# Fitting a minibinder to the toxin HicA

The site on HicA, a toxin from Eubacteriales, poses a mixed chemical problem. Hydrophobic side chains on its helices lie beside loops bearing acidic groups and backbone in need of hydrogen-bond partners, so a binder must cover the former without stranding the latter. All structures and binding outcomes described here came from computation, and none was measured.

The target sequence (possibly one domain of the protein): MSTFIKFLLRLCRGPISNDISFDDMSRFLKSIGCSMRKKSGGSHRHFKHPDYEKTITLMENTAIRRYQINDVRELLEHLDMCPEEEE

The starting 94-residue minibinder: KKNKYKDIFRLMARAYMRRLSPEQAKEVNKYFKRYLKTLEALEEEEEEEDEEEMEEIIEFFFKRFIKRVAKLGGNGGVKKFMKLLKKLLKKMKQ

Modelled complex:
């Protein structure tokens, strides 16, 4: 199974993981159509998808936290990218 | 070729959409465009991506697309169109 699909499915319905890096999540978000806003001071990084009203905020240099994974999961569900559990 | 999988997705999705009313087609157009852009981005970012990887990704998004269309009162034929996609992908491997 493709690395992209494995990552997507973990975000959609897997247990909340504490081993997702900012770099991996950033790359994934960009691949599905998000863009990162221009960096300002601090460690906050803001991602925006044109089809989604909310901004996804991540922390550079820290592991992705549970609430951030939940925010991304909500985005994926909105984009209709999470398959039903049953084939 | 740079847009190979994007072009296959477009061809198959439009073939499936042909049986929809104009109103139904408009309704699913956002999913079509969204998945197409995602495939384009993945194909460009992973220039040396394994062909098997991209085949799995296009099958994933095409399956999601036709299931969405079927829910909106489109016709069936999900299994048939998945077979057609796999046959087309296999043909491109020669």

The binder met the target mainly through its helices 2 and 3. At each step, a script made a pair of mutations in the current lead, meaning the best binder so far, and the variant was compared with that lead.

## Around the target's L79–E84 stretch

Step 1 combined R34->Y in helix 2 with F60->E in helix 3, and the predicted effect was strongly negative. R34 had formed a salt bridge with the target's D51, hydrogen-bonded to its L79 backbone and lain against M81. F60 had covered the target's I5, L8 and P83. The variant could not be placed with confidence, but removing a charge partner and putting a carboxylate against hydrophobic residues were both plausible costs.

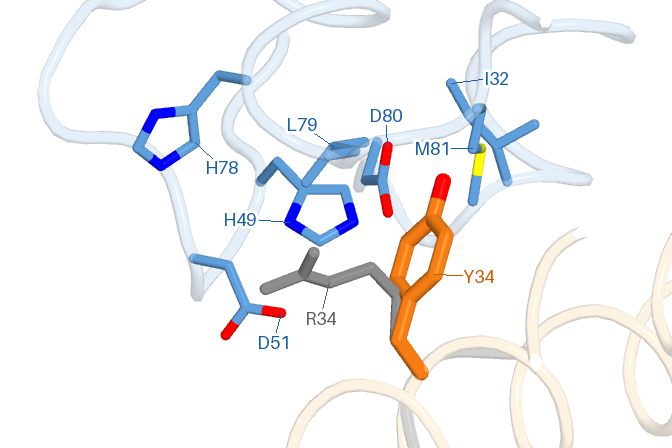
R34->Y laid onto the earlier design's pose near the target's D51, L79 and M81, with the old side chain gray, the new one orange and target residues blue. These views use one predicted model apiece and draw its polar contacts as dashes; the description keeps to bonds found in a majority of the models.

In step 2, R64->I and R68->Y, both in helix 3, were expected to reduce affinity. Both arginines had paired with the target's D80, and R64 had also hydrogen-bonded to the backbone of D80 and C82. I64 only touched the target's P83, and Y68 found no lasting partner. The binder's Y31 gained a hydrogen bond to D80, apparently too little to make up for the polar contacts lost.

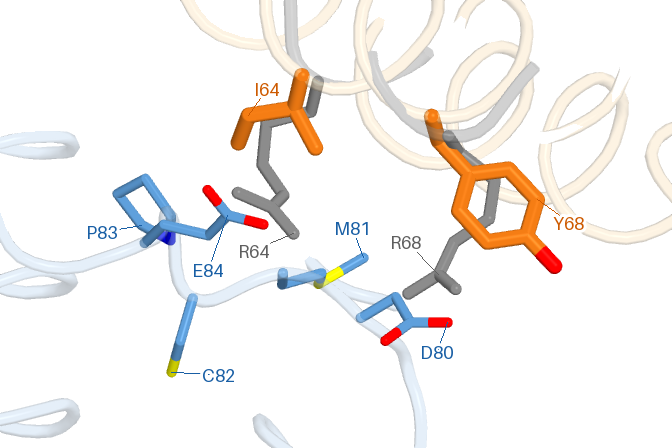
R64->I and R68->Y beside the target's loop from D80 to E84.

Step 3 introduced K1->N at the binder's N-terminus and F60->Y, with a positive predicted effect. Position 1 had no stable target contact before or after. Y60 gave up contact with the target's P83 but stayed on I5 and L8 and added a hydrogen bond to the M81 backbone. Tyrosine plausibly suited this border between hydrophobic and polar surfaces, though it was not tested alone. Both mutations entered the current lead.

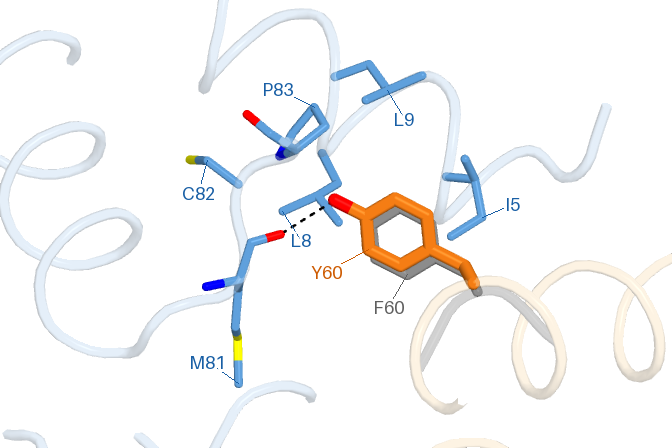
F60->Y among the target's I5, L8, M81 and P83.

## The target's N-terminus and the flanking contacts

Y35->L in helix 2 and I57->F in helix 3 made up step 4, which was expected to reduce affinity sharply. Y35 had hydrogen-bonded to both the side chain and backbone of the target's D80, while I57 had nestled against its S2, F4 and I5. No reliable complex emerged. The larger ring at 57 may have crowded the interface, or leucine may have filled the space at 35 poorly.

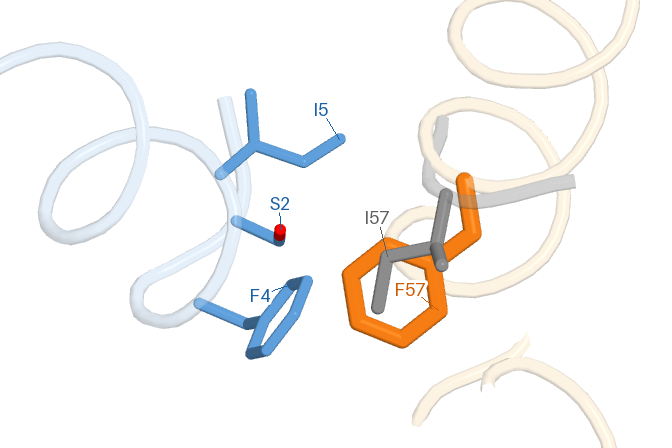
I57->F next to the target's S2, F4 and I5.

For step 5, L42->F in helix 2 with E53->D in helix 3, the predicted effect was negative. F42 touched the target's F4 and S31, just as leucine had. D53 stayed against the target's S2 but lost the hydrogen bond to its T3 backbone, perhaps because aspartate is one carbon shorter than glutamate.

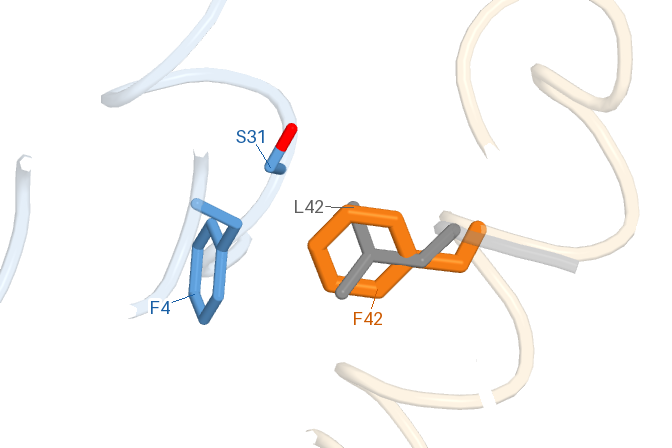
L42->F beside the target's F4 and S31.

Step 6 paired E56->F with Y60->V in helix 3, and its predicted effect was heavily negative. E56 had rested on the target's M1 and hydrogen-bonded to the S2 backbone, a bond that a phenylalanine side chain cannot make. Valine could offer neither the reach nor the hydroxyl of Y60. The binding arrangement became uncertain, and either loss could have been responsible.

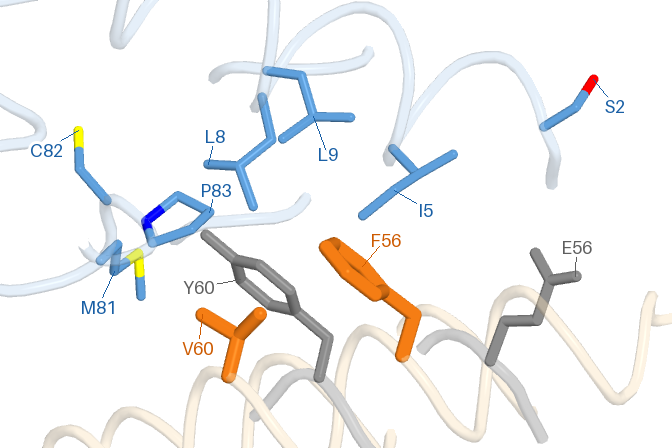
Y60->V and E56->F near the target's S2, I5, L8 and M81.

A large drop in affinity was expected from step 7, Y35->M with E56->I. These hydrophobic side chains replaced the binder's hydrogen-bond partners for the target's D80 and S2, and the variant had no dependable placement. Position 56 had again lost its polar group, although the accompanying mutation left the cause open.

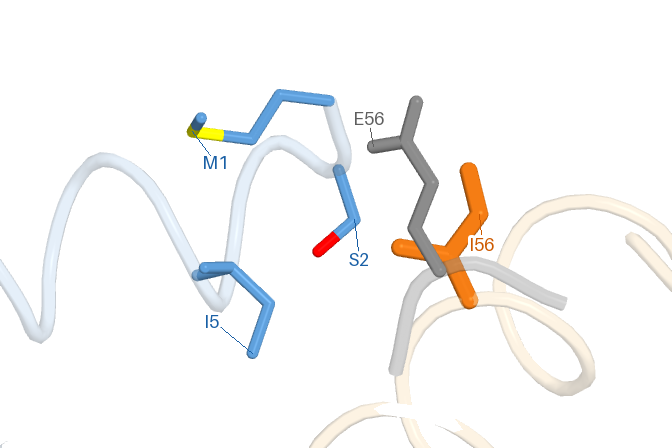
E56->I facing the target's M1, S2 and I5.

## Charged and polar contacts along helices 2 and 3

Step 8 tried E56->Y and R64->N, which together were expected to reduce affinity greatly. The model could not settle on a complex. Asparagine may have been too short to reach the target's D80 and C82 backbone as R64 had, and a bulky ring may have fitted poorly where E56 had met the target's M1 and S2.

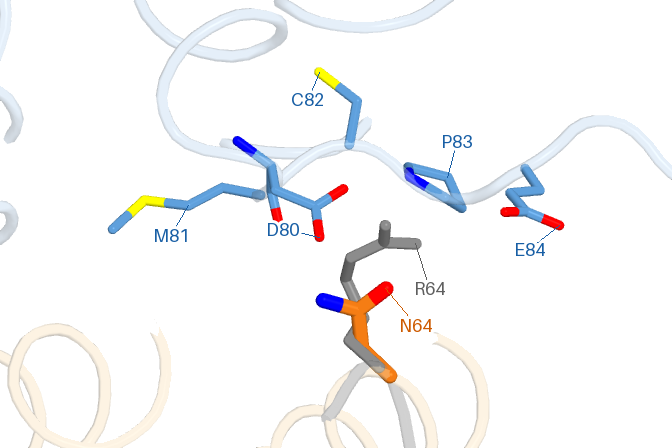
R64->N laid onto the earlier design's pose, near the target's D80, C82 and P83.

With R34->K and E53->I in step 9, the predicted effect was strongly negative. Lysine retained the charge but lacked arginine's broad guanidinium group, suited to engaging the target's D51 and L79 backbone together. Isoleucine's side chain could not replace the hydrogen bond from E53 to the target's T3 backbone. Without a trustworthy structure, these explanations remained inferences.

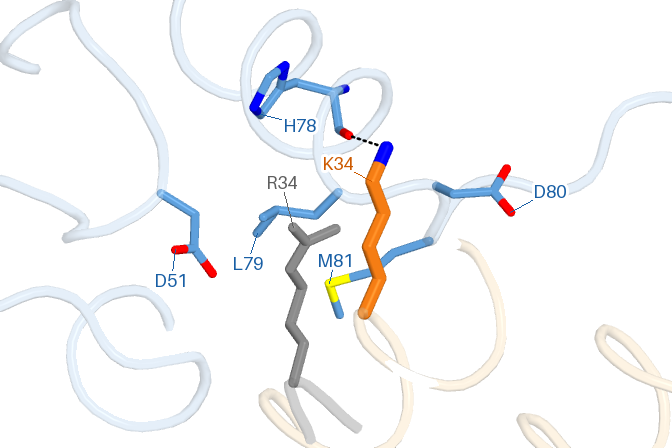
R34->K near the target's D51, L79 and M81.

Step 10, E53->R with R64->S, was also expected to reduce affinity by a wide margin, and it yielded no convincing complex. Backbone NH groups at the start of a helix, where the target's T3 sits, generally favor an acceptor such as glutamate over a donor such as arginine. Serine, meanwhile, probably fell short of the target loop that R64 had reached.

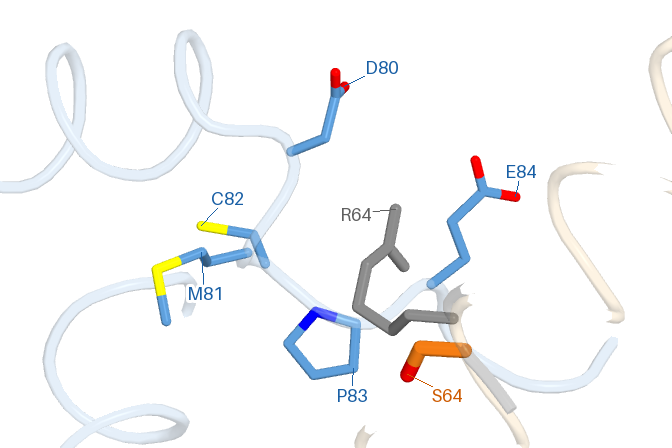
R64->S opposite the target's D80, M81 and C82.

The predicted effect of step 11, Y35->R and A41->F in helix 2, was negative. R35 hydrogen-bonded to the target's L79 backbone instead of D80, while the binder's R34 lost its own bond to L79 and its contact with M81. The neighboring arginines may have competed. Position 41 shifted from the target's S31 to G33 on acquiring the ring.

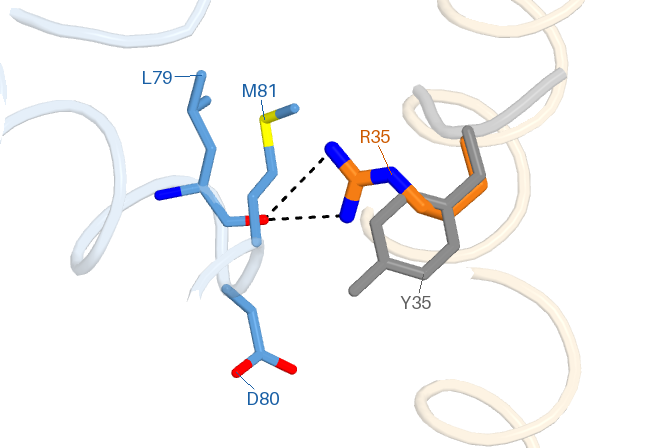
Y35->R beside the target's L79, D80 and M81.

In step 12, R34->H and E56->T were expected to reduce affinity. H34 still touched the target's D51 and L79 and hydrogen-bonded to D51, but lacked arginine's salt bridge, backbone bond and M81 contact. T56 lay against the target's S2 without bonding to it and no longer reached M1. The binder's K33 picked up a salt bridge to D51, which apparently did not compensate for these shorter side chains.

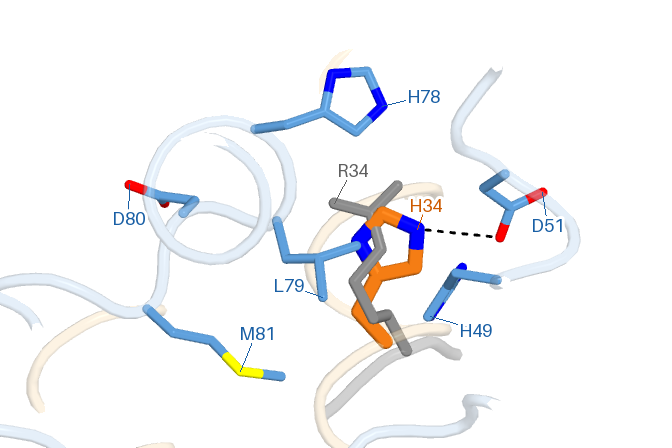
R34->H near the target's H49, D51 and L79.

Step 13 placed glutamine at two sites, L42->Q and R64->Q, with a negative predicted effect. Q42 remained on the target's F4 and hydrogen-bonded to S31. Q64 preserved the bonds to the target's D80 and C82 backbone but lost the salt bridge and the packing on D80 and M81. Elsewhere, the binder's Y35 lost its bond to the D80 side chain and E53 gained bonds to the target's S2 and F4. These mixed changes pointed to no single cause.

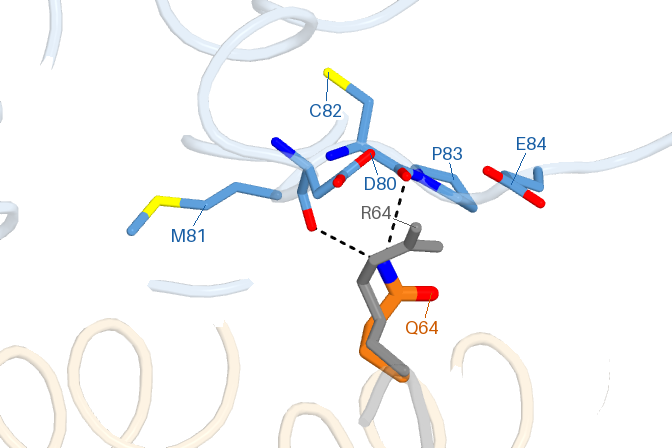
R64->Q alongside the target's D80, M81 and C82.

## Helix 2 and the far end of helix 3

Step 14 brought Y35->F and L42->H, a combination expected to enhance affinity. F35 leaned against the target's D80 without tyrosine's hydrogen bonds, so the hydroxyl was dispensable in this setting. H42 stayed on the target's F4, and its backbone bonded to that of S31. The binder's T38 also reached the target's M81, though R34 lost its contact there and its bond to L79. Helix 2 may have settled slightly differently. Neither mutation could be credited alone, and both joined the current lead.

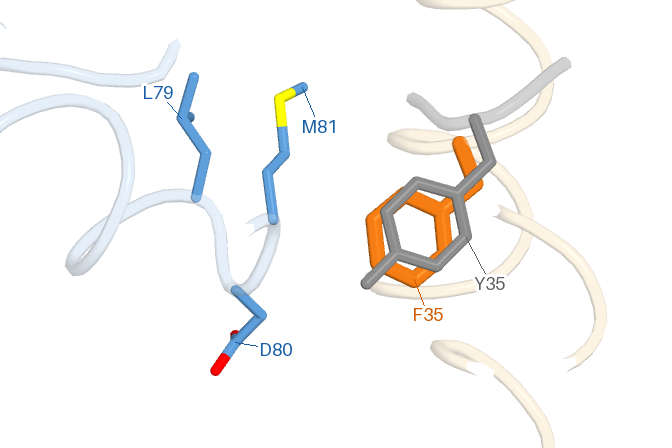
Y35->F next to the target's L79, D80 and M81.

For step 15, E45->D in the loop after helix 2 and R64->E, the predicted effect was about neutral, and the current lead was retained. D45 still touched the target's K30 and S31 but not R27. E64 stayed on the target's P83 and bonded to the E84 backbone in place of D80 and C82. The binder's K37 gained a salt bridge to the target's D51 as R34 lost one. Such exchanges may have balanced out, and a positive charge at 64 was evidently not essential in this variant.

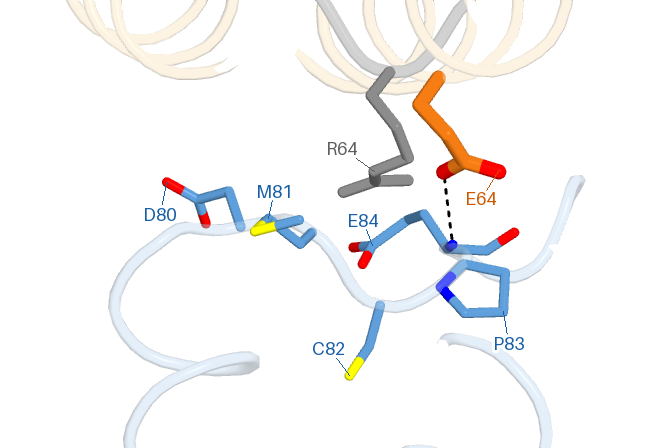
R64->E beside the target's D80, C82, P83 and E84.

Y31->V and T38->V, both in helix 2, formed step 16, and the predicted effect was positive. V31 only grazed the target's D80, where tyrosine had packed. V38 let go of the target's M81 but remained on I32, plausibly a better match with a methyl replacing threonine's hydroxyl. The binder's R34 regained its bond to the target's L79 backbone and reached H49, while H42 lost its bond to S31. The two valines, never tested separately, were carried into the current lead.

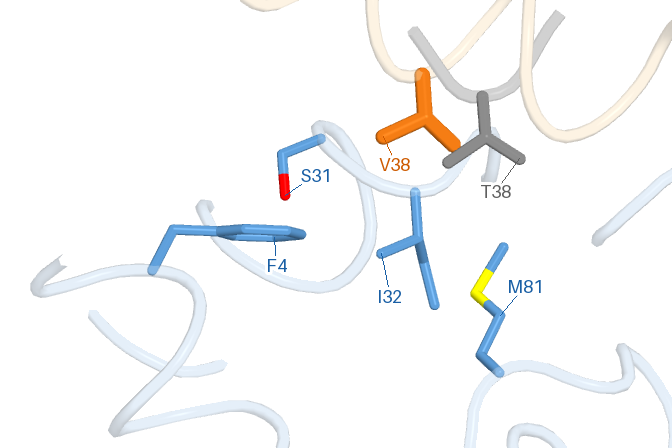
T38->V among the target's F4, S31, I32 and M81.

Step 17 made F61->V and R64->V in helix 3 and was expected to reduce affinity severely. F61 had spanned the target's F4 and M81, and R64 had bonded to its D80 and C82 backbone. No credible complex was obtained. The small valines probably left hydrophobic surface uncovered and backbone groups unpaired.

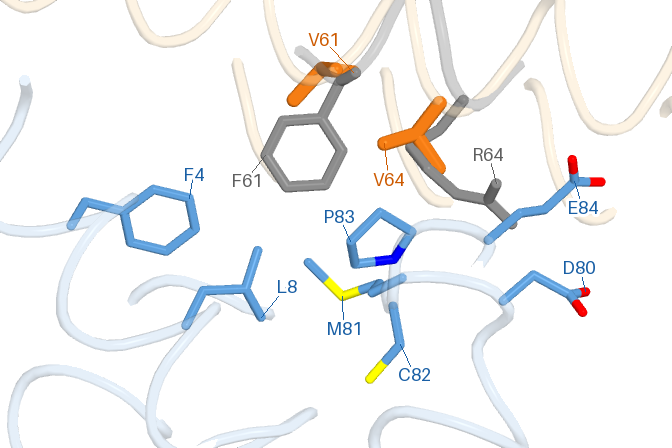
R64->V and F61->V facing the target's F4, M81 and D80–E84 loop.

## The interface as a whole

The design from step 16 was the best overall, carrying K1->N, Y31->V, Y35->F, T38->V, L42->H and F60->Y. Its modelled interface was confident, and its predicted binding was far better than that of the starting design.

The final sequence: NKNKYKDIFRLMARAYMRRLSPEQAKEVNKVFKRFLKVLEAHEEEEEEEDEEEMEEIIEYFFKRFIKRVAKLGGNGGVKKFMKLLKKLLKKMKQ

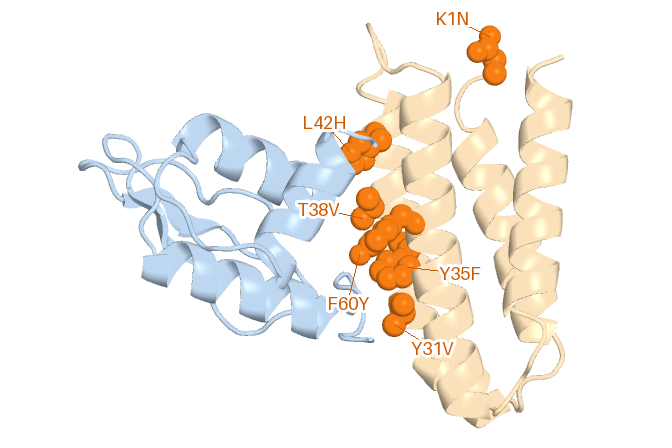
The final complex, with the target pale blue, the binder pale orange and side chains differing from the start shown as orange spheres.

The predictions favored a hydrophobic center, with the binder's V38, I57, Y60 and F61 covering the target's F4, I5, L8, I32 and M81. They also favored rings at binder positions 35 and 42, with F35 against the target's D80 and M81 and H42 against F4, and a hydroxyl at 60 to reach the M81 backbone.

Around that center, they favored long polar side chains. The binder's R34 engaged the target's D51, D80 and L79 backbone, while E53 and E56 bonded to its N-terminal backbone. Binder position 64 suited a residue able to hydrogen-bond to the target's D80–E84 loop, with arginine retained and glutamate tolerated in one pairing. R68 and K71 of the binder supplied salt bridges to the target's D80 and E84.

Although paired mutations blurred individual effects, the predictions argued against replacing R34, shortening the glutamates at 53 and 56 or making them hydrophobic, shrinking the rings at 60 and 61, and putting a short or purely hydrophobic side chain at 64.